The target was a PIN domain-containing protein from Bacteroidota, possibly a single domain of a longer chain. Its site combined a short helix, bearing both hydrophobic and acidic side chains, with a β-strand near the C-terminus.

Target sequence: MKIDFIADTNFLIYVHEGNELIAPFLEYNFGISFISEVELLGFKNISKSQESKLKELIKDCFLIEWNSKIKEKTIDLRKRYSIKLPDAIIAATSLVYGLPLVTADKGFSKIEELDLILFEI

Starting binder, a nanobody (VHH): QLQLVESGGGLVQAGGSLRLSCTASGSTGPMGWFRQGPGKEREFVAVINSSGDRTYYVDSVKGRFTISRDNAKNTLYLQMNSLKSEDTAVYYCAALPLAGQIIKEYWGKGTRVTVSS

A model of the two together, with the target as the first chain:
């Protein structure tokens, strides 16, 4: 199985809310960090309906768990850039796997070594 | 700027058939058909990947509608058979190309389909 891209949390939210979730997933195979699962499912007041739909979306992705390589890269990124911990973990996952990161968040562009694909509406 | 132009809409009796086309001005990536009925929100109808070998349909049209594409002509099709009054809608073509490290949605202006009883 080949993963084409790493996706961030906001990309998954956007696809979920826009009902476009099928077209990208018919074309590409997405990996996601465990931290994106935590962010998607761990928000306050999530409804059972929202949770069920998000779980189905996550099942269509390849979930990448925390490991020592990602930890070391996350630490390195946090020393060199002013970025929030979840974003650093997502960027580190992209770098460790050598895969482009798909995101609507242009804030990732400050990380120079990141191969960034911007999702625009 | 990718342009998508739909055609083939019209008035058709229930049980009839209609074929929609969408011509693209450039590279499209995966494509799809969406529709918006009177007083309803836009809904997904069918999508097809860039190579044309993987498709997915909303349940209400399975077995009646067929999505296909001719990449040599940059054209997407929707063959609609056994039409029902609930298929009455404006049908929109959509594309999701990856170009220049950007994935961006493009939409056509729509073509109207009216199914009379």
């Amino acid at each position: 199985m080949k993963i084409d891209f790493i996706a961030d949390t906001n990309f998954l939210i956007y696809v979920h809310e826009g009902n476009e979730l099928i077209a990208p997933f018919l074309e590409y195979n997405f990996g996601i960090s465990f931290i994106s699962e935590v962010e998607l499912l761990g928000f306050k007041n999530i409804s059972k309906s929202q949770e069920s739909k998000l779980k189905e979306l996550i099942k269509d992705c390849f979930l990448i768990e925390w490991n020592s390589k990602i930890k070391e890269k996350t630490i390195d990124l946090r020393k060199r850039y002013s970025i929030k911990l979840p974003d650093a973990i997502i960027a580190a996952t992209s770098l460790v796997y050598g895969l482009p990161l798909v995101t609507a968040d242009k804030g990732f562009s400050k990380i120079e070594e990141l191969d960034l694909i911007l999702f625009e509406i | 700027q990718l342009q998508l132009v739909e055609s083939g809409g019209g008035l058709v009796q229930a049980g009839g058939s209609l074929r929609l086309s969408c011509t693209a001005s450039g590279s499209t990536g995966p494509m799809g058909w969406f529709r918006q009925g009177p007083g309803k929100e836009r809904e997904f109808v069918a999508v097809i990947n860039s190579s044309g070998d993987r498709t997915y349909y909303v349940d209400s049209v399975k077995g009646r509608f067929t999505i296909s594409r001719d990449n040599a002509k940059n054209t997407l099709y929707l063959q609609m058979n056994s039409l029902k009054s609930e298929d009455t809608a404006v049908y929109y073509c959509a594309a999701l190309p990856l170009a220049g490290q950007i994935i961006k949605e493009y939409w056509g202006k729509g073509t109207r389909v009216t199914v009379s009883s």

Residues are numbered sequentially along each chain, not by an antibody scheme. All structures and binding effects were computed, and only experiments could confirm them.

The first mutant carried Leu98Tyr, at a binder residue that rested against target Ile117. It scored far below the starting design. Tyr98 still met Ile117, but binder Gln101 lost its hydrogen bonds to target Asp115 and Leu116, suggesting that the larger ring disturbed the loop lying along the strand.

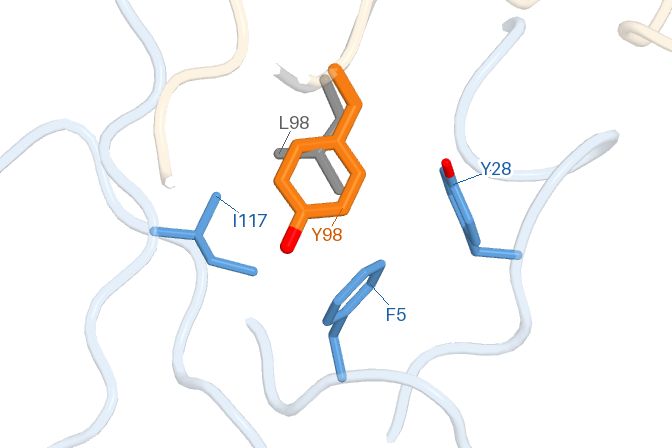
Leu98Tyr, with the old side chain in gray, the new one in orange, and target Phe5, Tyr28 and Ile117 in blue. Throughout, dashed lines are the polar contacts of just the one model drawn; the discussion ignores those that don't recur across predictions.

Pro30Leu replaced a proline that lay against target Ala23 and Glu27. The predicted loss was large. Leu30 kept both contacts and reached target Leu26, but binder Val47 parted from target Ile22 and Leu26. The longer side chain may have propped the binder away from the helix.

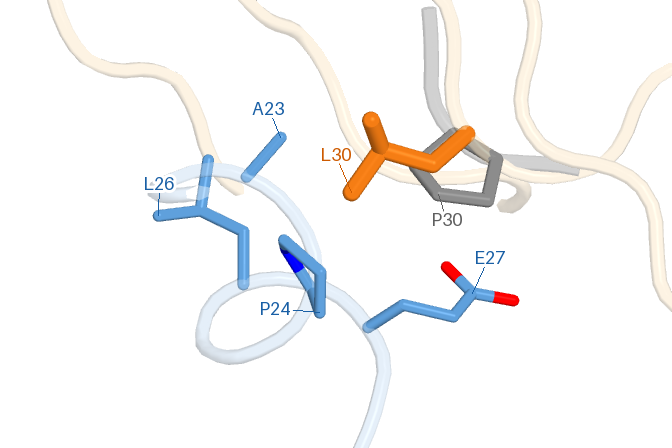
Pro30Leu beside target Ala23, Pro24, Leu26 and Glu27.

Asn49Asp, Thr55Val and Ile103Pro came together. Asn49 had contacted target Leu26, which Thr55 only grazed, while Ile103 touched target Ile117 and Phe119 and paired its backbone with Leu118 and Glu120. This mutant scored far below the start, with no reliable binding pose. Proline lacks the amide hydrogen used in strand pairing, a plausible cause that was not tested alone.

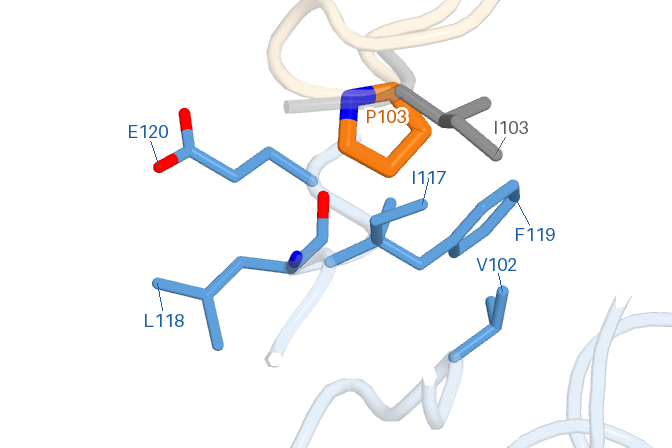
Ile103Pro laid onto the earlier pose, with target Val102 and Ile117 to Glu120.

The next mutant combined Ile48Met, Ser50Thr and Leu98Tyr. Ile48 had brushed target Leu26, Ser50 had hydrogen-bonded to target Glu27, and Leu98 had met target Ile117. A large predicted loss followed, and the binder could not be placed with confidence. Leu98Tyr, already costly alone, may have been enough to explain it.

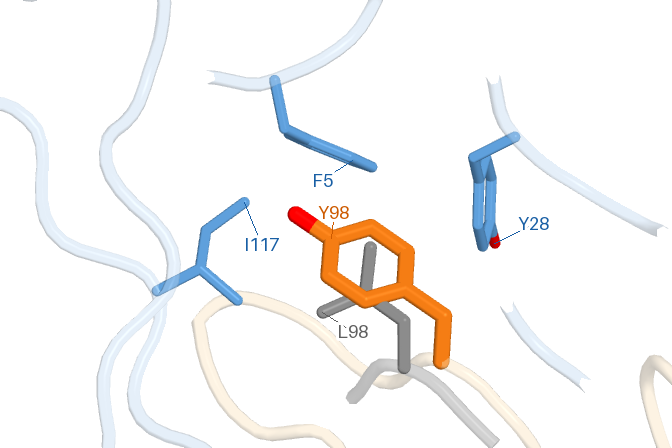
Leu98Tyr among target Phe5, Tyr28 and Ile117.

Ile48Lys, Arg54Glu and Leu98Thr altered two of the same positions, plus an arginine that lay on target Leu26 and hydrogen-bonded to its backbone. The result again scored far below the start, with an uncertain pose. Glutamate's side chain cannot donate that bond and might be repelled by target Glu27, though any of the three substitutions could have contributed.

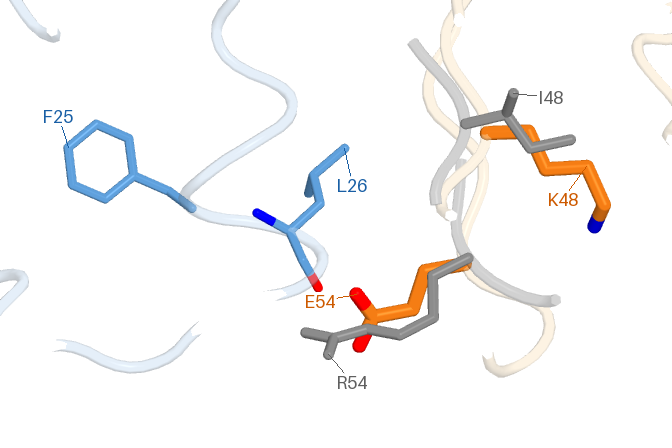
Arg54Glu and Ile48Lys near target Phe25 and Leu26.

Ser50Asp changed a serine whose backbone and side chain both hydrogen-bonded to target Glu27. This substitution alone brought a large predicted loss and left no dependable pose. Repulsion between neighboring carboxylates was the likely reason.

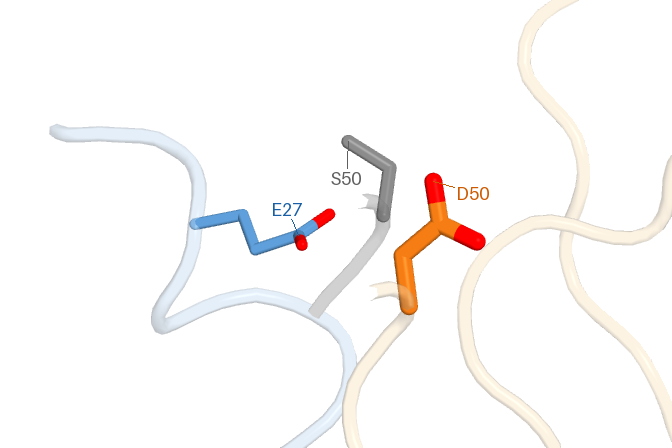
Ser50Asp next to target Glu27.

Asn49Ser and Ile103Leu changed the residue on target Leu26 and the one on target Ile117 and Phe119. The mutant scored above the start and became the best design so far. Ser49 still touched Leu26, and Leu103 kept the backbone pairing and Phe119 but left Ile117. Binder Lys104 gained a salt bridge to target Glu120, while binder Gln101 lost its bond to target Leu116. The loop may have settled better along the strand, but neither substitution could be credited separately.

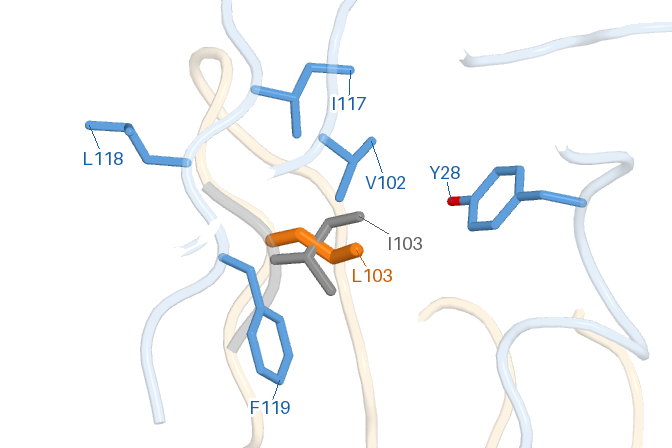
Ile103Leu with target Tyr28, Val102, Ile117, Leu118 and Phe119.

Ser51Ala, Gln101Arg and Glu105Phe were added to that design. Ser51 had no stable contact, Gln101 paired its backbone with target Leu118, and Glu105 hydrogen-bonded to target Tyr14 while touching Glu20, Leu21 and Phe119. The combination gave a predicted gain, and all three were carried forward. Arg101 kept the pairing and formed a salt bridge with target Asp115, Phe105 lay against target Glu20 and Ala23, and Ala51 remained unengaged. Adding a positive charge and removing a negative one probably suited this acidic site.

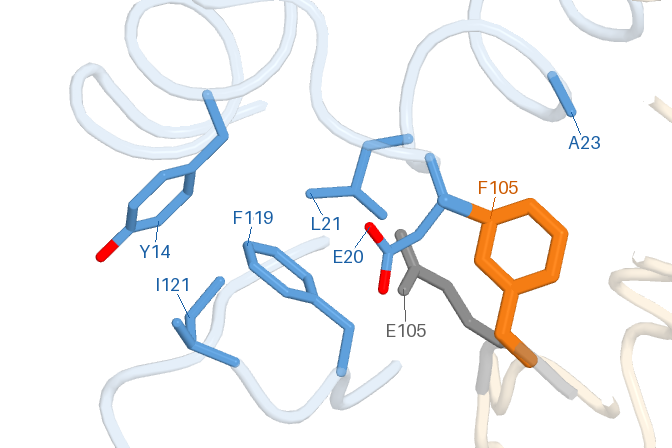
Glu105Phe with target Tyr14, Glu20, Leu21, Ala23, Phe119 and Ile121.

Val47Tyr and Ser49Gln enlarged a valine seated on target Ile22, Ala23 and Leu26 and a serine that now only skimmed Leu26 and Glu27. The pair scored far below the best design so far. Tyr47 hydrogen-bonded to the Ala23 backbone and Gln49 reached Glu27, but neither Tyr47 nor binder Phe44 retained contact with Ile22. Tyrosine was perhaps too large to fit closely against the helix.

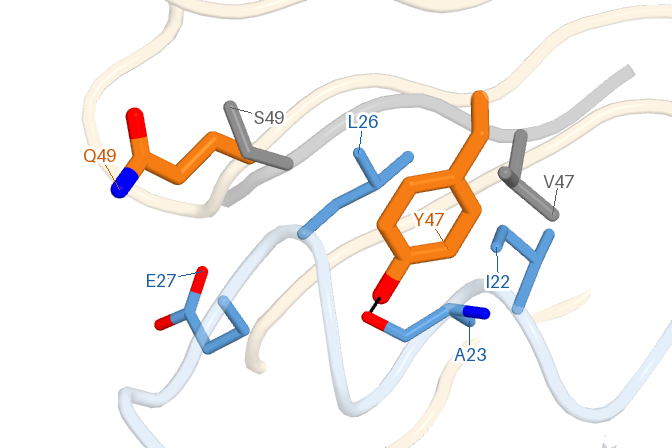
Val47Tyr and Ser49Gln facing target Ile22, Ala23, Leu26 and Glu27.

Pro30His replaced the proline on target Ala23 and Glu27, and the outcome was a large predicted loss. His30 touched target Phe25 and hydrogen-bonded to Glu27, but binder Val47 lost target Ile22 and binder Arg54 lost its hold on target Leu26. As with leucine, a bigger residue here seemed to make its own contacts at the expense of others.

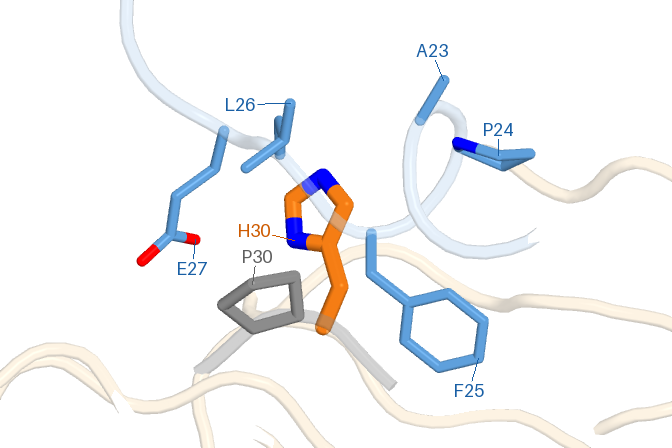
Pro30His alongside target Ala23 to Glu27.

Leu96Ala and Arg101Asn shortened a leucine on target Pro24 and the arginine bridged to target Asp115. The mutant scored about level with the best design so far and was not kept. Ala96 made no lasting contact, while Asn101 lost the salt bridge and, like binder Leu103, its backbone bond to target Leu118. New contacts, from binder Phe44 to target Gly18 and from binder Ile102 to target Phe5 and Tyr28, may have compensated.

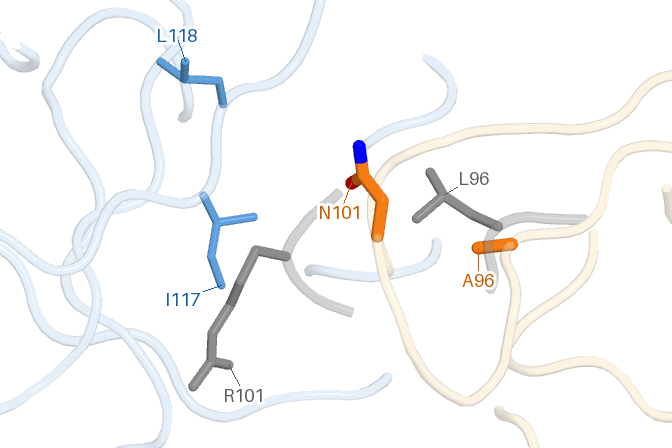
Arg101Asn and Leu96Ala with target Ile117 and Leu118, the old binder laid onto the new pose.

Val47Tyr, Arg54Leu and Arg101Tyr replaced the valine on the target helix and the arginines bonded to target Leu26 and Asp115. Together they produced a large predicted loss. Tyr47 hydrogen-bonded to target Glu27 but again missed Ile22, Leu54 touched Leu26 without a hydrogen bond, and Tyr101 kept only its backbone pairing. Each missing interaction could have played a part.

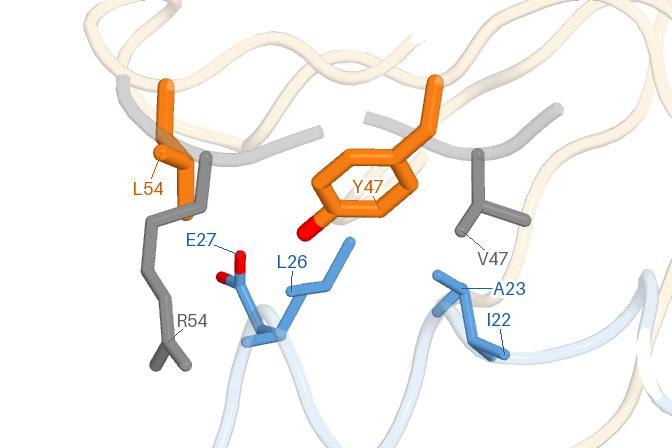
Val47Tyr and Arg54Leu against target Ile22, Ala23, Leu26 and Glu27.

Ser50Tyr and Thr55Trp put aromatic rings in place of the serine bonded to target Glu27 and a threonine at the fringe of target Leu26. Predicted binding was essentially unchanged, and neither was retained. Tyr50 kept the backbone bond to Glu27, Trp55 stayed peripheral, and binder Arg54 gained a bond to the Glu27 backbone. The serine hydroxyl thus appeared dispensable here, consistent with charge being the problem in Ser50Asp.

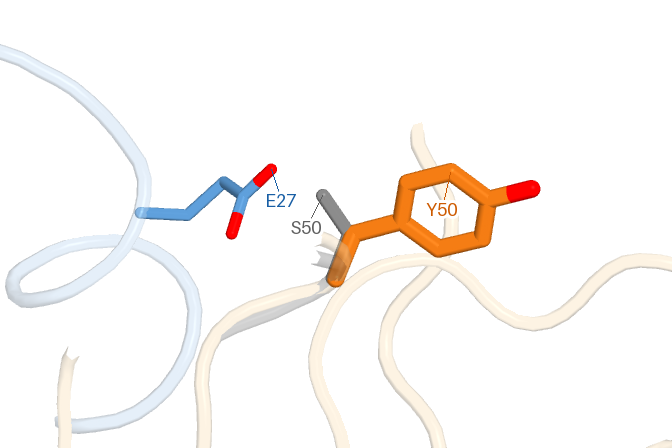
Ser50Tyr beside target Glu27.

Leu96Ala was then made alone, trimming the side chain on target Pro24. It scored above the best design so far and was kept. Ala96 only grazed target Ala23 and Pro24, but binder Phe44, Leu98 and Phe105 gained contacts with target Gly18, Phe5 and Leu21, respectively. Removing bulk probably let the surrounding surfaces fit more closely. The result also implied that Arg101Asn had cancelled this benefit earlier.

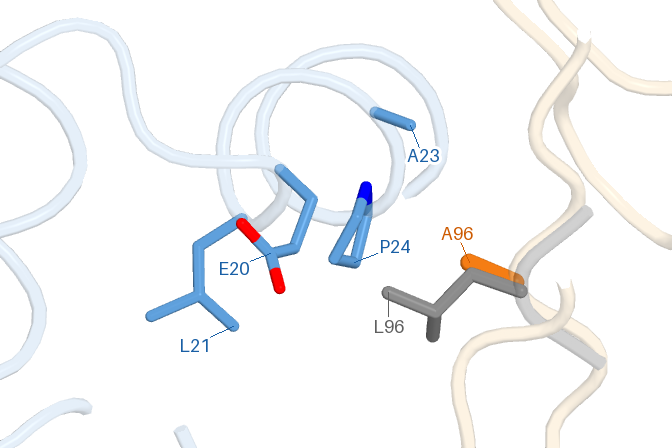
Leu96Ala near target Glu20, Leu21, Ala23 and Pro24.

Arg101Trp exchanged the residue that bridged to target Asp115 and paired with target Leu118. A large predicted loss resulted. Trp101 made neither bond and instead lay among target Phe5, Pro24, Phe30, Val102 and Ile117. The binder shifted, and its Phe34 and Val47 lost contacts at or near the helix. The new hydrophobic packing apparently could not make up for the displaced interface.

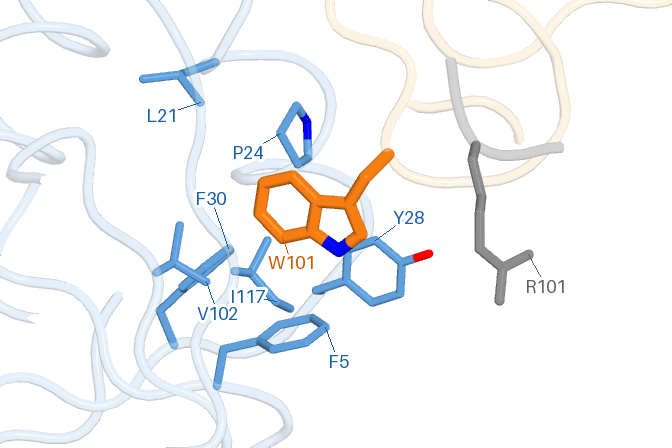
Arg101Trp with target Phe5, Pro24, Phe30, Val102 and Ile117, the old binder laid onto the new pose.

Ser49Trp and Arg101Met changed the serine bordering target Leu26 and Glu27 and the arginine on target Asp115. The mutant scored far below the best design so far, and no trustworthy pose emerged. Methionine cannot form the salt bridge and tryptophan may have crowded the helix, but their effects were not separated.

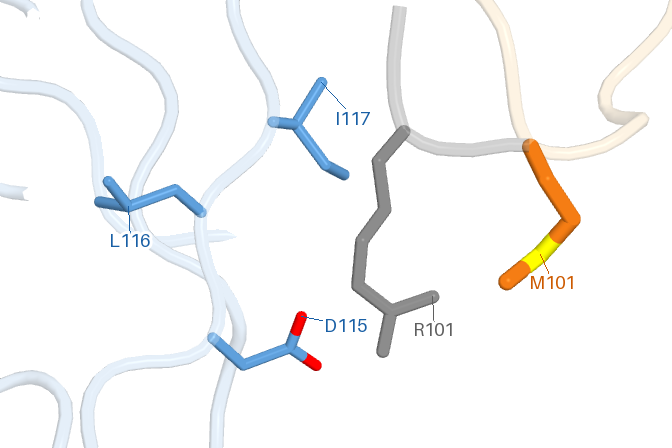
Arg101Met laid onto the earlier pose, with target Asp115, Leu116 and Ile117.

The best design overall carried Asn49Ser, Ser51Ala, Leu96Ala, Gln101Arg, Ile103Leu and Glu105Phe. It scored far above the start, and its interface was predicted with confidence.

Final sequence: QLQLVESGGGLVQAGGSLRLSCTASGSTGPMGWFRQGPGKEREFVAVISSAGDRTYYVDSVKGRFTISRDNAKNTLYLQMNSLKSEDTAVYYCAAAPLAGRILKFYWGKGTRVTVSS

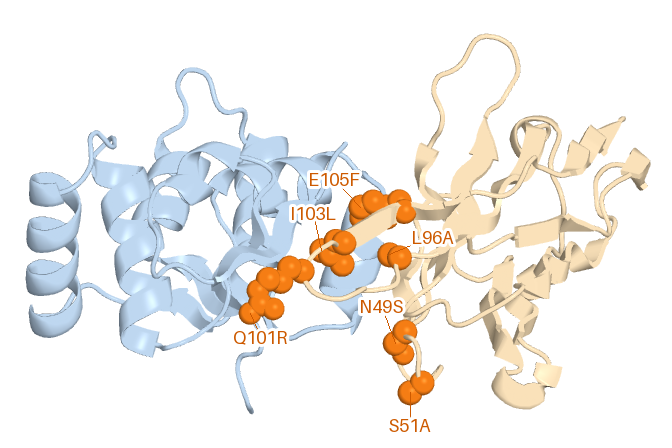
The final complex, with the target in pale blue, the binder in pale orange and the substituted side chains as orange spheres.

The predictions favored a binder that held the target's strand and helix together. On the strand, binder Arg101 and Leu103 paired their backbones with target Leu118, the arginine's positive charge met target Asp115, and the leucines at binder positions 98 and 103 covered target Ile117 and Phe119. Around the helix, the binder supplied compact Pro30 and Val47, aromatic Phe34, Phe44, Phe105 and Trp107, and hydrogen bonds from Ser50 and Arg54 to target Glu27 and Leu26. The clearest individual preferences included a small residue at binder position 96 and arginine at 101. The predictions disfavored larger residues at 30, an acid at 50, tyrosine at 98 and tryptophan at 101, and, less certainly because they came only in combinations, tyrosine at 47, loss of Arg54 and proline at 103.